# Mutating a minibinder against a bleomycin resistance protein

The target, a bleomycin resistance protein from Microbacterium: MPLTIDEAKTLARSLRDSLPNGVDLSHGQSLDLLSRTLGFADWNELAAQYKQPGFGPAMPVLRVFDVDLARSFYVDVLGFTIDFEYQFEPGLPTFLGVSRGDTSLGLSEHHGDGTPGSVVWVPTRNLDDYRSHVTRGAAGKLRPGIDRDAPGGPTMTIIDPFGNELRFCEPE

The starting design, a helical minibinder of 80 residues: MSEIFEFILDHFEKKGPKAVGNYIVFYLKNYRKQGYSADESIELTYERTELFAENSDGKAKEILEKALEDLKNGKFKKYL

Folding the sequences together gives this model.
Amino acid sequence: MPLTIDEAKTLARSLRDSLPNGVDLSHGQSLDLLSRTLGFADWNELAAQYKQPGFGPAMPVLRVFDVDLARSFYVDVLGFTIDFEYQFEPGLPTFLGVSRGDTSLGLSEHHGDGTPGSVVWVPTRNLDDYRSHVTRGAAGKLRPGIDRDAPGGPTMTIIDPFGNELRFCEPE
Amino acid sequence: MSEIFEFILDHFEKKGPKAVGNYIVFYLKNYRKQGYSADESIELTYERTELFAENSDGKAKEILEKALEDLKNGKFKKYL
């Protein structure tokens, strides 16, 4: 997971403040040491990377027709956590941000995107356990299978109530 | 497919007419965006909604049958 430059500075200060017995490490030395643990020669090299444009993880946005149904399915069945909920004003469409591990999804009531159904491929650890979790969360209403011959590894495909397709794959 | 069908029916029962309305508006707008006429969009959405009504009972069926009537009576024309 990439650190921001401010997070790196904060981590270096925290490291310095946690040193035992008055170990004398300057803030600059802490930055250099942290940078070396991250694979850089020193702080100047690490900081230079942060001056370049870069991307974080993408957040696919899926169309939903009902935010309450989206909560019920994505939180209670699929085990995602709600990170935020956004609505410009009461009565306007809602945007729900959800995540689990490194996967973040937007669930949008905003119209105009076109046809139902997007496909999201989700690299998944411990897929058999996750399948059991989903089956329990759905109280038996969903019993998804695992295609063990799928390209790239065993894959469990779930179609949500809105027609979006999630492919949970344990990569080989 | 039938697994998600029951999940949606359960939601309709729990949340009532607003949830069914959201479903209907979603498909009316999607069919219009695909190029179907207003009349075709109503007919296709009616067929989808009717399937839920035919496979439900009790409160959910009452809500769905009211929504089918509302589709026929033009209540949703503003979404076309």
């Amino acid at each position: 997971m990439p650190l921001t430059i401010d997070e790196a500075k904060t981590l270096a200060r925290s490291l310095r403040d946690s040193l035992p017995n008055g170990v004398d490490l300057s803030h600059g030395q802490s930055l250099d040491l942290l940078s070396r643990t991250l694979g850089f020669a020193d702080w100047n090299e690490l900081a230079a990377q942060y001056k370049q444009p870069g991307f974080g993880p993408a957040m696919p946005v899926l169309r939903v027709f009902d935010v309450d149904l989206a909560r019920s399915f994505y939180v209670d069945v699929l085990g995602f956590t709600i990170d935020f909920e956004y609505q410009f004003e009461p009565g306007l469409p809602t945007f729900l941000g959800v995540s689990r591990g490194d996967t973040s999804l937007g669930l949008s009531e905003h119209h105009g995107d076109g046809t139902p159904g997007s496909v999201v491929w989700v690299p998944t650890r411990n897929l058999d356990d996750y399948r059991s979790h989903v089956t329990r969360g759905a109280a038996g209403k969903l019993r998804p299978g695992i295609d063990r011959d799928a390209p790239g590894g065993p894959t469990m495909t779930i179609i949500d109530p809105f027609g979006n397709e999630l492919r949970f794959c344990e990569p080989e | 497919m039938s697994e998600i069908f029951e999940f949606i029916l359960d939601h309709f029962e729990k949340k009532g007419p607003k949830a069914v309305g959201n479903y209907i508006v979603f498909y009316l707008k999607n069919y219009r965006k695909q190029g179907y006429s207003a009349d075709e969009s109503i007919e296709l959405t009616y067929e989808r909604t009717e399937l839920f009504a035919e496979n439900s009972d009790g409160k959910a069926k009452e809500i769905l049958e009211k929504a089918l009537e509302d589709l026929k009576n033009g209540k949703f024309k503003k979404y076309l």

The site on the target combined helical residues (D68, L69, S72, F73, V77), strand residues (R63, I159, D160) and loops (F65, D66, H111, P116, K141, L142, R143, P161, F162). All structures and effects described here were predicted by a model, and real binding may differ.

A script chose the mutations, and each candidate was built on and compared with the parent, the best design up to that point. At the outset, the model could not place the binder on the target with any certainty.

1. A19→F, in the binder's second helix, lowered the predicted affinity. A small methyl group became a bulky ring, but the binder's position was uncertain with either, so no contact could explain the drop. The starting design remained the parent.

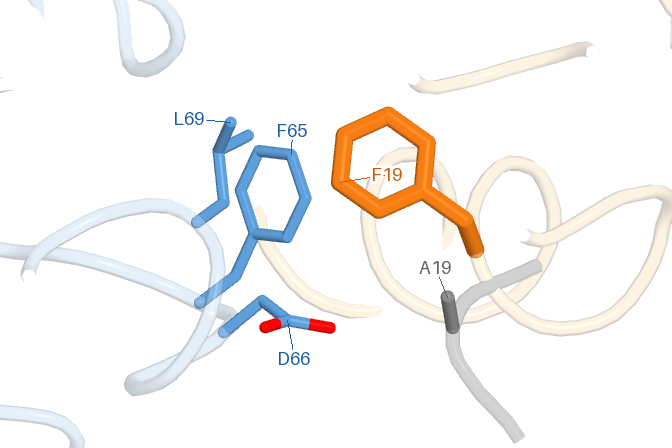
A19→F with target residues F65, D66 and L69, showing the old side chain in gray, the new one in orange and the target's residues in blue. Here and below, any dashes link polar atoms that lie close in one sampled model; only those that persist from model to model count as bonds in the text.

2. F7→R/F26→T was expected to hurt. It took an aromatic ring from each of the first two helices, leaving a charged side chain and a small polar one. Less hydrophobic surface was a possible cause, but the placement stayed unreliable and neither mutation could be singled out. Both were dropped.

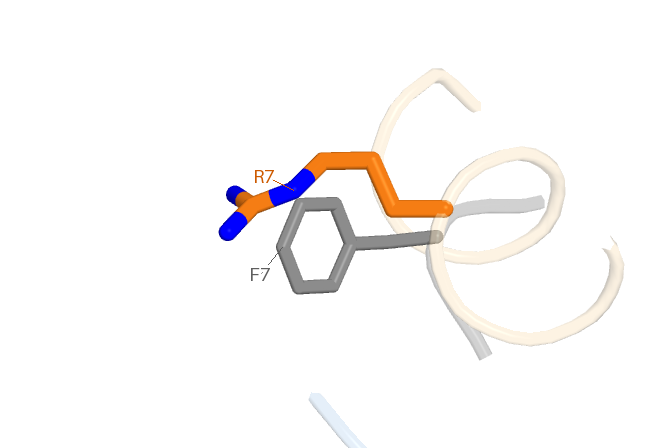
F7→R, with the old binder laid onto the new pose and no target residue near enough to draw.

3. With Y23→W, the binder was predicted to bind more weakly. The larger ring on the second helix still gave no dependable binding position, leaving the reason open. Tyrosine stayed.

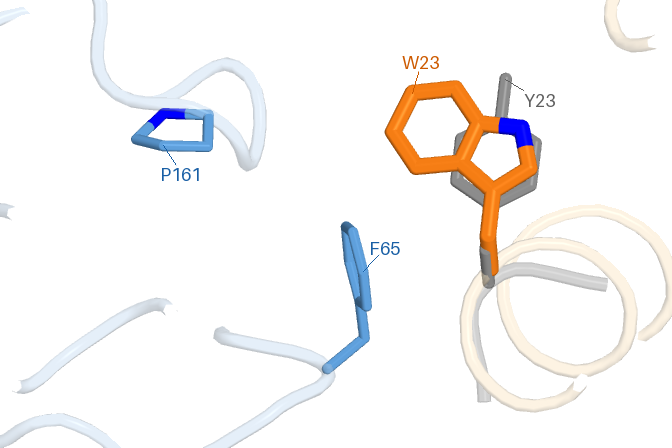
Y23→W with the target's F65 and P161.

4. N22→K raised the predicted affinity. The model could now place the binder, with the new lysine on the second helix resting against the target's D66. A long, positive side chain suits an acidic neighbour and may have helped settle the orientation, although no salt bridge was seen. This became the parent.

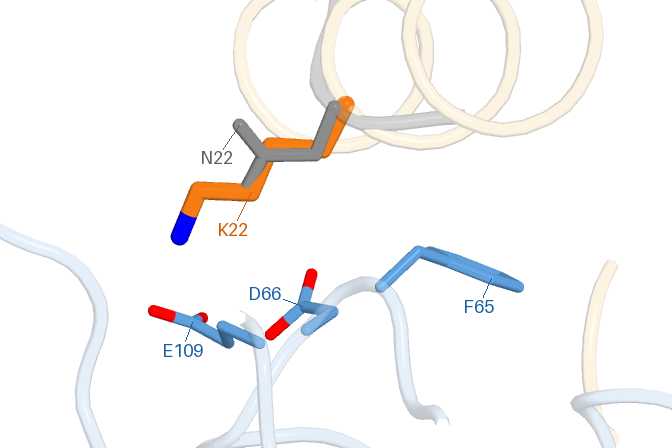
N22→K with the target's F65, D66 and E109.

5. For K29→Q, farther along the same helix, the predicted effect was positive. The lysine had only grazed the target's H111, and the glutamine brushed both H111 and R63. Removing a positive charge near that arginine plausibly eased repulsion. Elsewhere, the binder's K15 came to lie against the target's D68. Q29 was carried forward.

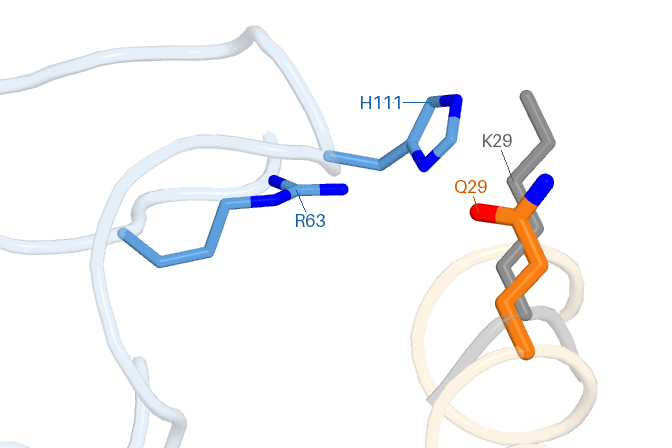
K29→Q with the target's R63 and H111.

6. F7→W/A19→D/F26→M made the predicted affinity much lower. In the parent, F7 had leaned on the target's V77, F26 had lain against its R63 and F65, and A19 had just reached its D66. Now the binder had no reliable position at all. An oversized ring, an acid beside an acid or the loss of the ring at 26 could each have contributed. None was kept.

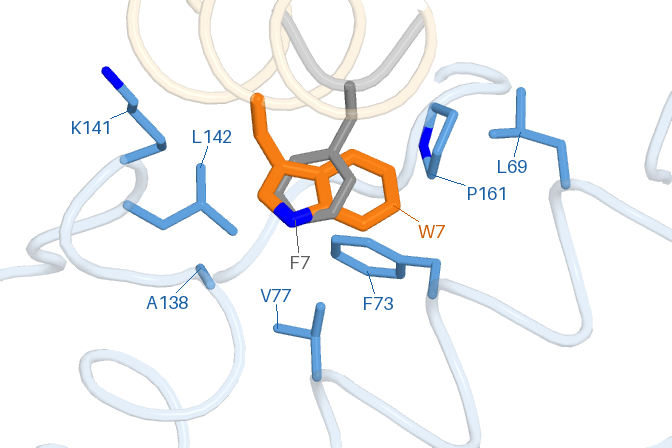
F7→W with target residues including L69, F73, V77 and P161.

7. E6→L/F26→Y/K33→D was expected to help. On the second helix, Y26 preserved the ring's contact with the target's R63 and F65 and added a hydrogen bond to the backbone of F162, something a hydroxyl makes possible. D33 hydrogen-bonded to the target's H111, where the lysine had made no lasting contact. On the first helix, L6 gave up the glutamate's contact with the target's K141, while the binder's E3 gained a hydrogen bond to the backbone of the target's R143. The new bonds offered a likely explanation, but the credit could not be divided. All three mutations entered the parent.

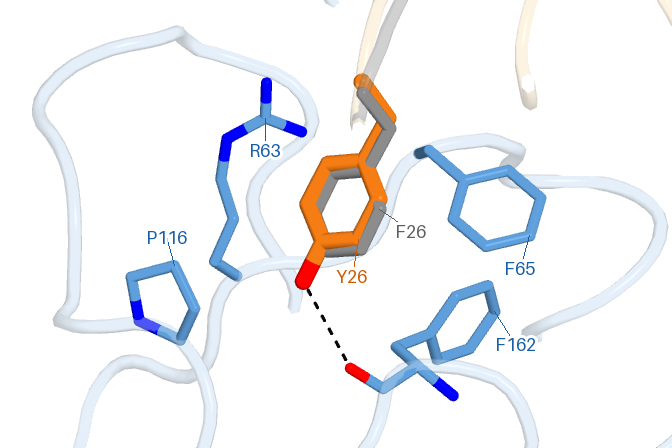
F26→Y with the target's R63, F65, P116 and F162.

8. The candidate carrying F5→E/D57→E was predicted to bind more tightly. Neither position, one in the first helix and one in a loop, touched the target consistently before or after, so contacts did not explain the gain. Added negative charge or an effect on the binder's own fold might have played a part. Both mutations were kept.

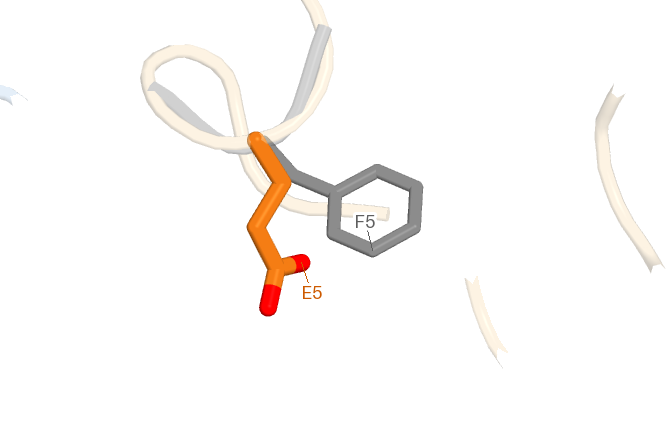
F5→E, with no target residue close enough to be shown.

9. V25→A left the predicted affinity about the same. Although it sat in the second helix beside Y26, neither valine nor alanine engaged the target steadily, which fitted the lack of effect. The parent was retained.

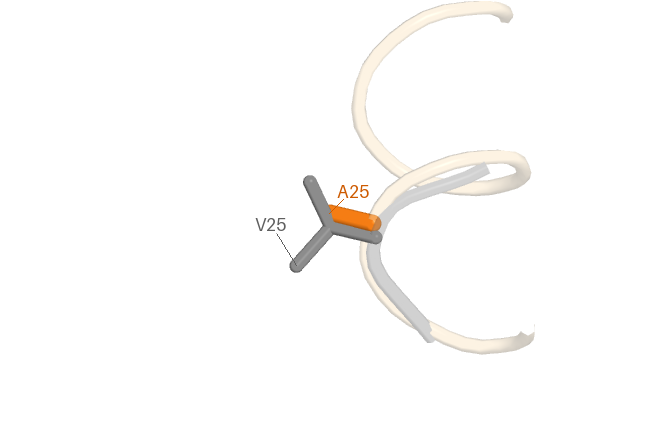
V25→A, with no target residue within drawing range.

10. For F7→Y, the predicted effect was neutral. The phenylalanine on the first helix had nestled among the target's L69, S72, F73, V77 and P161, a mostly hydrophobic patch. Tyrosine preserved the nonpolar contacts and hydrogen-bonded to S72. That bond may only have repaid the cost of taking a hydroxyl out of water. F7 stayed.

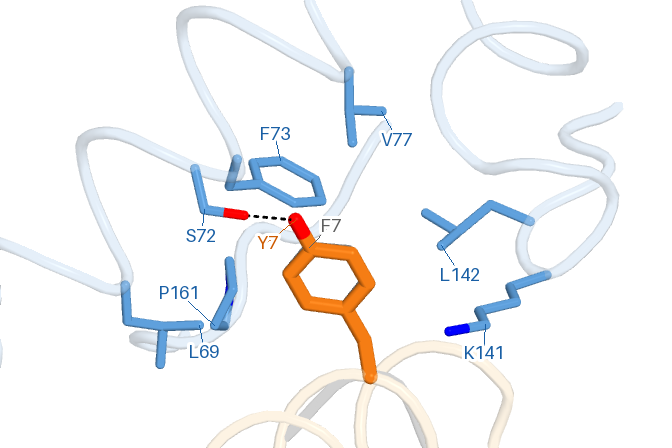
F7→Y with target residues including L69, S72, F73, V77 and P161.

11. E3→S was expected neither to help nor to hurt. Near the start of the first helix, the glutamate had lain along the target's K141 and L142 and hydrogen-bonded to the backbone of R143. Serine gave those up but bonded to the backbone of K141. The loop seemed to accept either arrangement, and the parent kept E3.

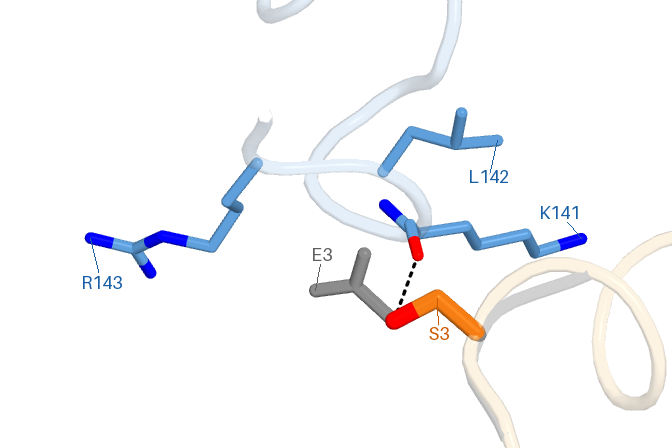
E3→S with the target's K141, L142 and R143.

12. A19→N was predicted to bind far more weakly. Alanine had only skimmed the target's D66, whereas asparagine hydrogen-bonded to it, and the binder's Y26 gained contact with the target's F162. These additions did not explain the loss. Since phenylalanine had also fared poorly here, the position may have had little room for anything larger than alanine, which was retained.

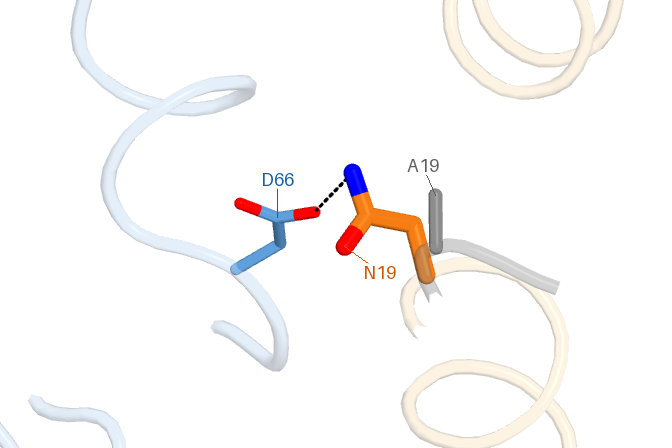
A19→N with the target's D66.

13. The predicted effect of D10→Q/Y26→T/N30→K was strongly negative. On the first helix, D10's salt bridge with the target's K141 gave way to a hydrogen bond and side-chain contact from the neutral glutamine. T26 still touched the target's F65 but lost R63 and the bond to the F162 backbone. K30 only grazed the target's P116, against which the asparagine had rested. Each position gave something up, so none could take the blame alone, and the candidate was discarded.

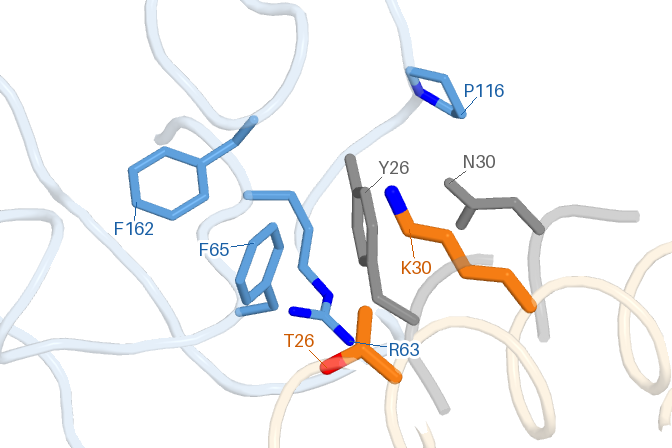
Y26→T/N30→K with the target's R63, F65, P116 and F162.

14. With E3→D/F7→L/K22→M, predicted affinity was lower. The shorter D3 stayed against the target's K141 and L142 but lost the bond to R143. L7 touched the target's F73 and K141, leaving L69, S72, V77 and P161 behind. M22 lay against the target's F65 and D66 without the lysine's charge, and the binder's I4 picked up the target's I159. Because serine had been tolerated at position 3, the poorer coverage at 7 and the lost charge at 22 looked the likelier causes. The parent stood.

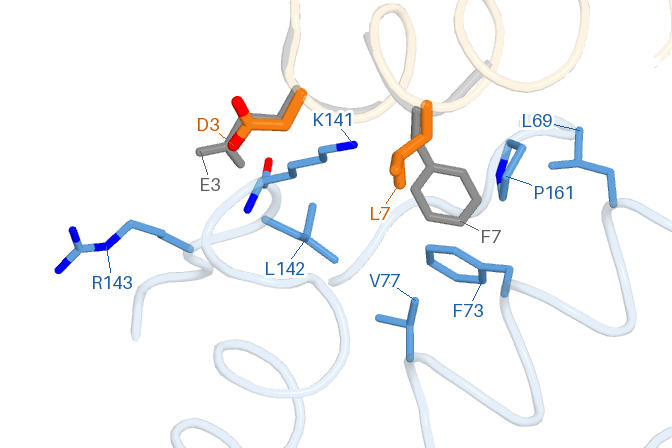
E3→D/F7→L with target residues including F73, V77, K141, L142 and R143.

15. H11→Y made little difference to the predicted affinity. The histidine on the first helix had hydrogen-bonded to the target's D66 and rested against D66, D68 and L69. Tyrosine did the same and added a bond to the backbone of L69, while the binder's Y26 gained contact with the target's F162. Either polar ring apparently suited this spot, and H11 stayed.

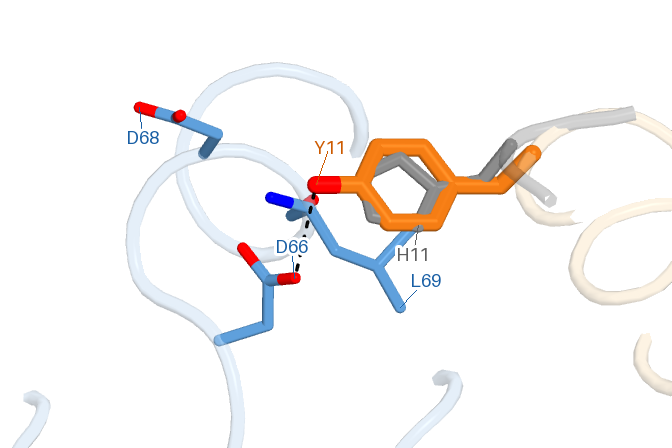
H11→Y with the target's D66, D68 and L69.

16. F7→Y/A67→G was predicted to bind about as tightly as the parent. Y7 again hydrogen-bonded to the target's S72 and covered L69, F73 and V77, this time without P161. The binder's position 67, in its fourth helix, had no persistent target contact as either residue. The result agreed with that of F7→Y alone, and neither mutation was adopted.

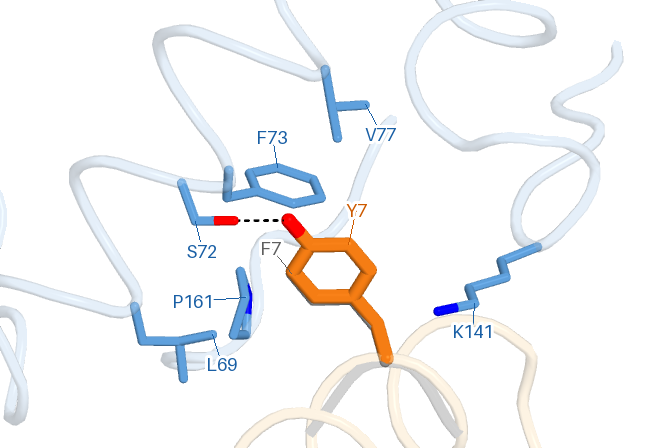
F7→Y with target residues including L69, S72, F73 and V77.

17. F7→H/D33→R was expected to hurt badly. H7 hydrogen-bonded to the target's S72 and touched F73, but the smaller, more polar ring lost L69, V77 and P161. R33 merely brushed the target's H111 and P116, forfeiting the aspartate's hydrogen bond to H111. The salt bridge from the binder's D10 to the target's K141 also disappeared. With losses on both helices, the cause could not be pinned on one mutation, and both were rejected.

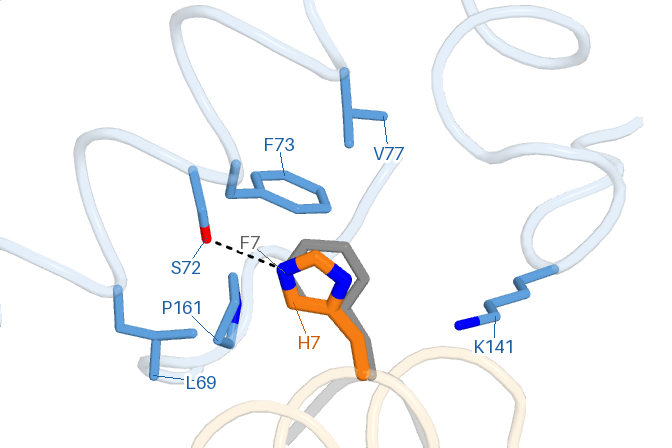
F7→H with target residues including L69, S72, F73, V77 and P161.

18. H11→R sharply lowered the predicted affinity. In place of histidine's hydrogen bond, arginine formed salt bridges with the target's D66 and D68, and it still touched L69. The rest of the first helix changed its contacts, however. The binder's F7 left the target's L69 and S72 for A138 and K141, its E3 lost K141, and its I4 gained I159. Accommodating the long arginine may have shifted the helix at a cost greater than the salt bridges repaid. The parent kept H11.

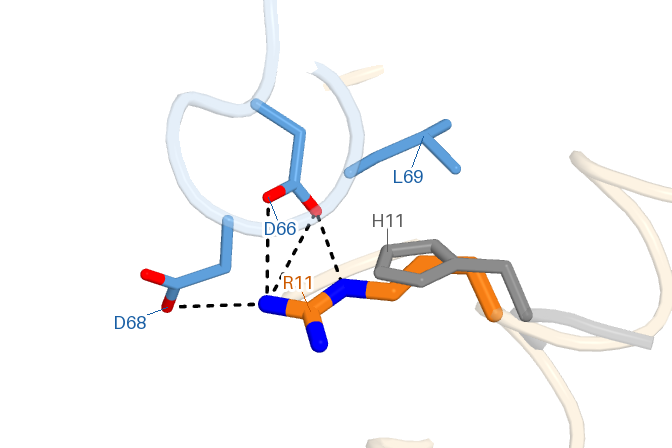
H11→R with the target's D66, D68 and L69.

The best design overall was candidate 8, which carried F5→E/E6→L/N22→K/F26→Y/K29→Q/K33→D/D57→E. Its predicted affinity was far higher than that of the starting design, and the model was confident in its interface.

Its sequence: MSEIELFILDHFEKKGPKAVGKYIVYYLQNYRDQGYSADESIELTYERTELFAENSEGKAKEILEKALEDLKNGKFKKYL

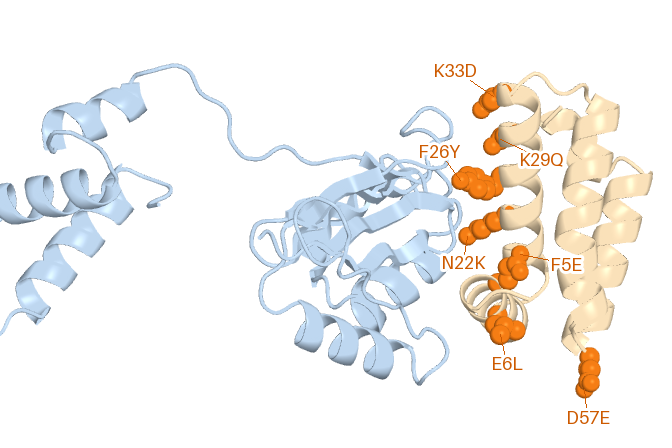
The whole final complex, with the target in pale blue, the binder in pale orange and the side chains that differ from the start as orange spheres.

For this target, the predictions favored an interface carried by the binder's first two helices. On the first, they favored phenylalanine or tyrosine at position 7 over the target's L69, F73 and V77, supported by the binder's hydrophobic I4 and I8 against the target's P161. Position 11 suited a polar ring, histidine or tyrosine, beside the target's D66. An aspartate at 10 paired with the target's K141, and either glutamate or serine at 3 could bond to the backbone of that loop.

On the second helix, the predictions favored a small alanine at 19 and a lysine at 22, both near the target's D66. They favored tyrosines at 23 and 26 against the target's F65, with the latter also reaching R63 and the F162 backbone. Beyond these, the best arrangement had neutral polar side chains at 29 and 30, against the target's H111 and P116 respectively, and an aspartate at 33 bonded to H111.

The predictions argued against larger residues at 19, arginine at 11, tryptophan at 23 and lysine at 29. They also disfavored giving up phenylalanine or tyrosine at 7 or 26, and a positive charge at 33, though those changes were only seen alongside others. An extra hydrogen bond or salt bridge did not by itself raise predicted affinity, and the favored designs kept the aromatic side chains well seated on the target.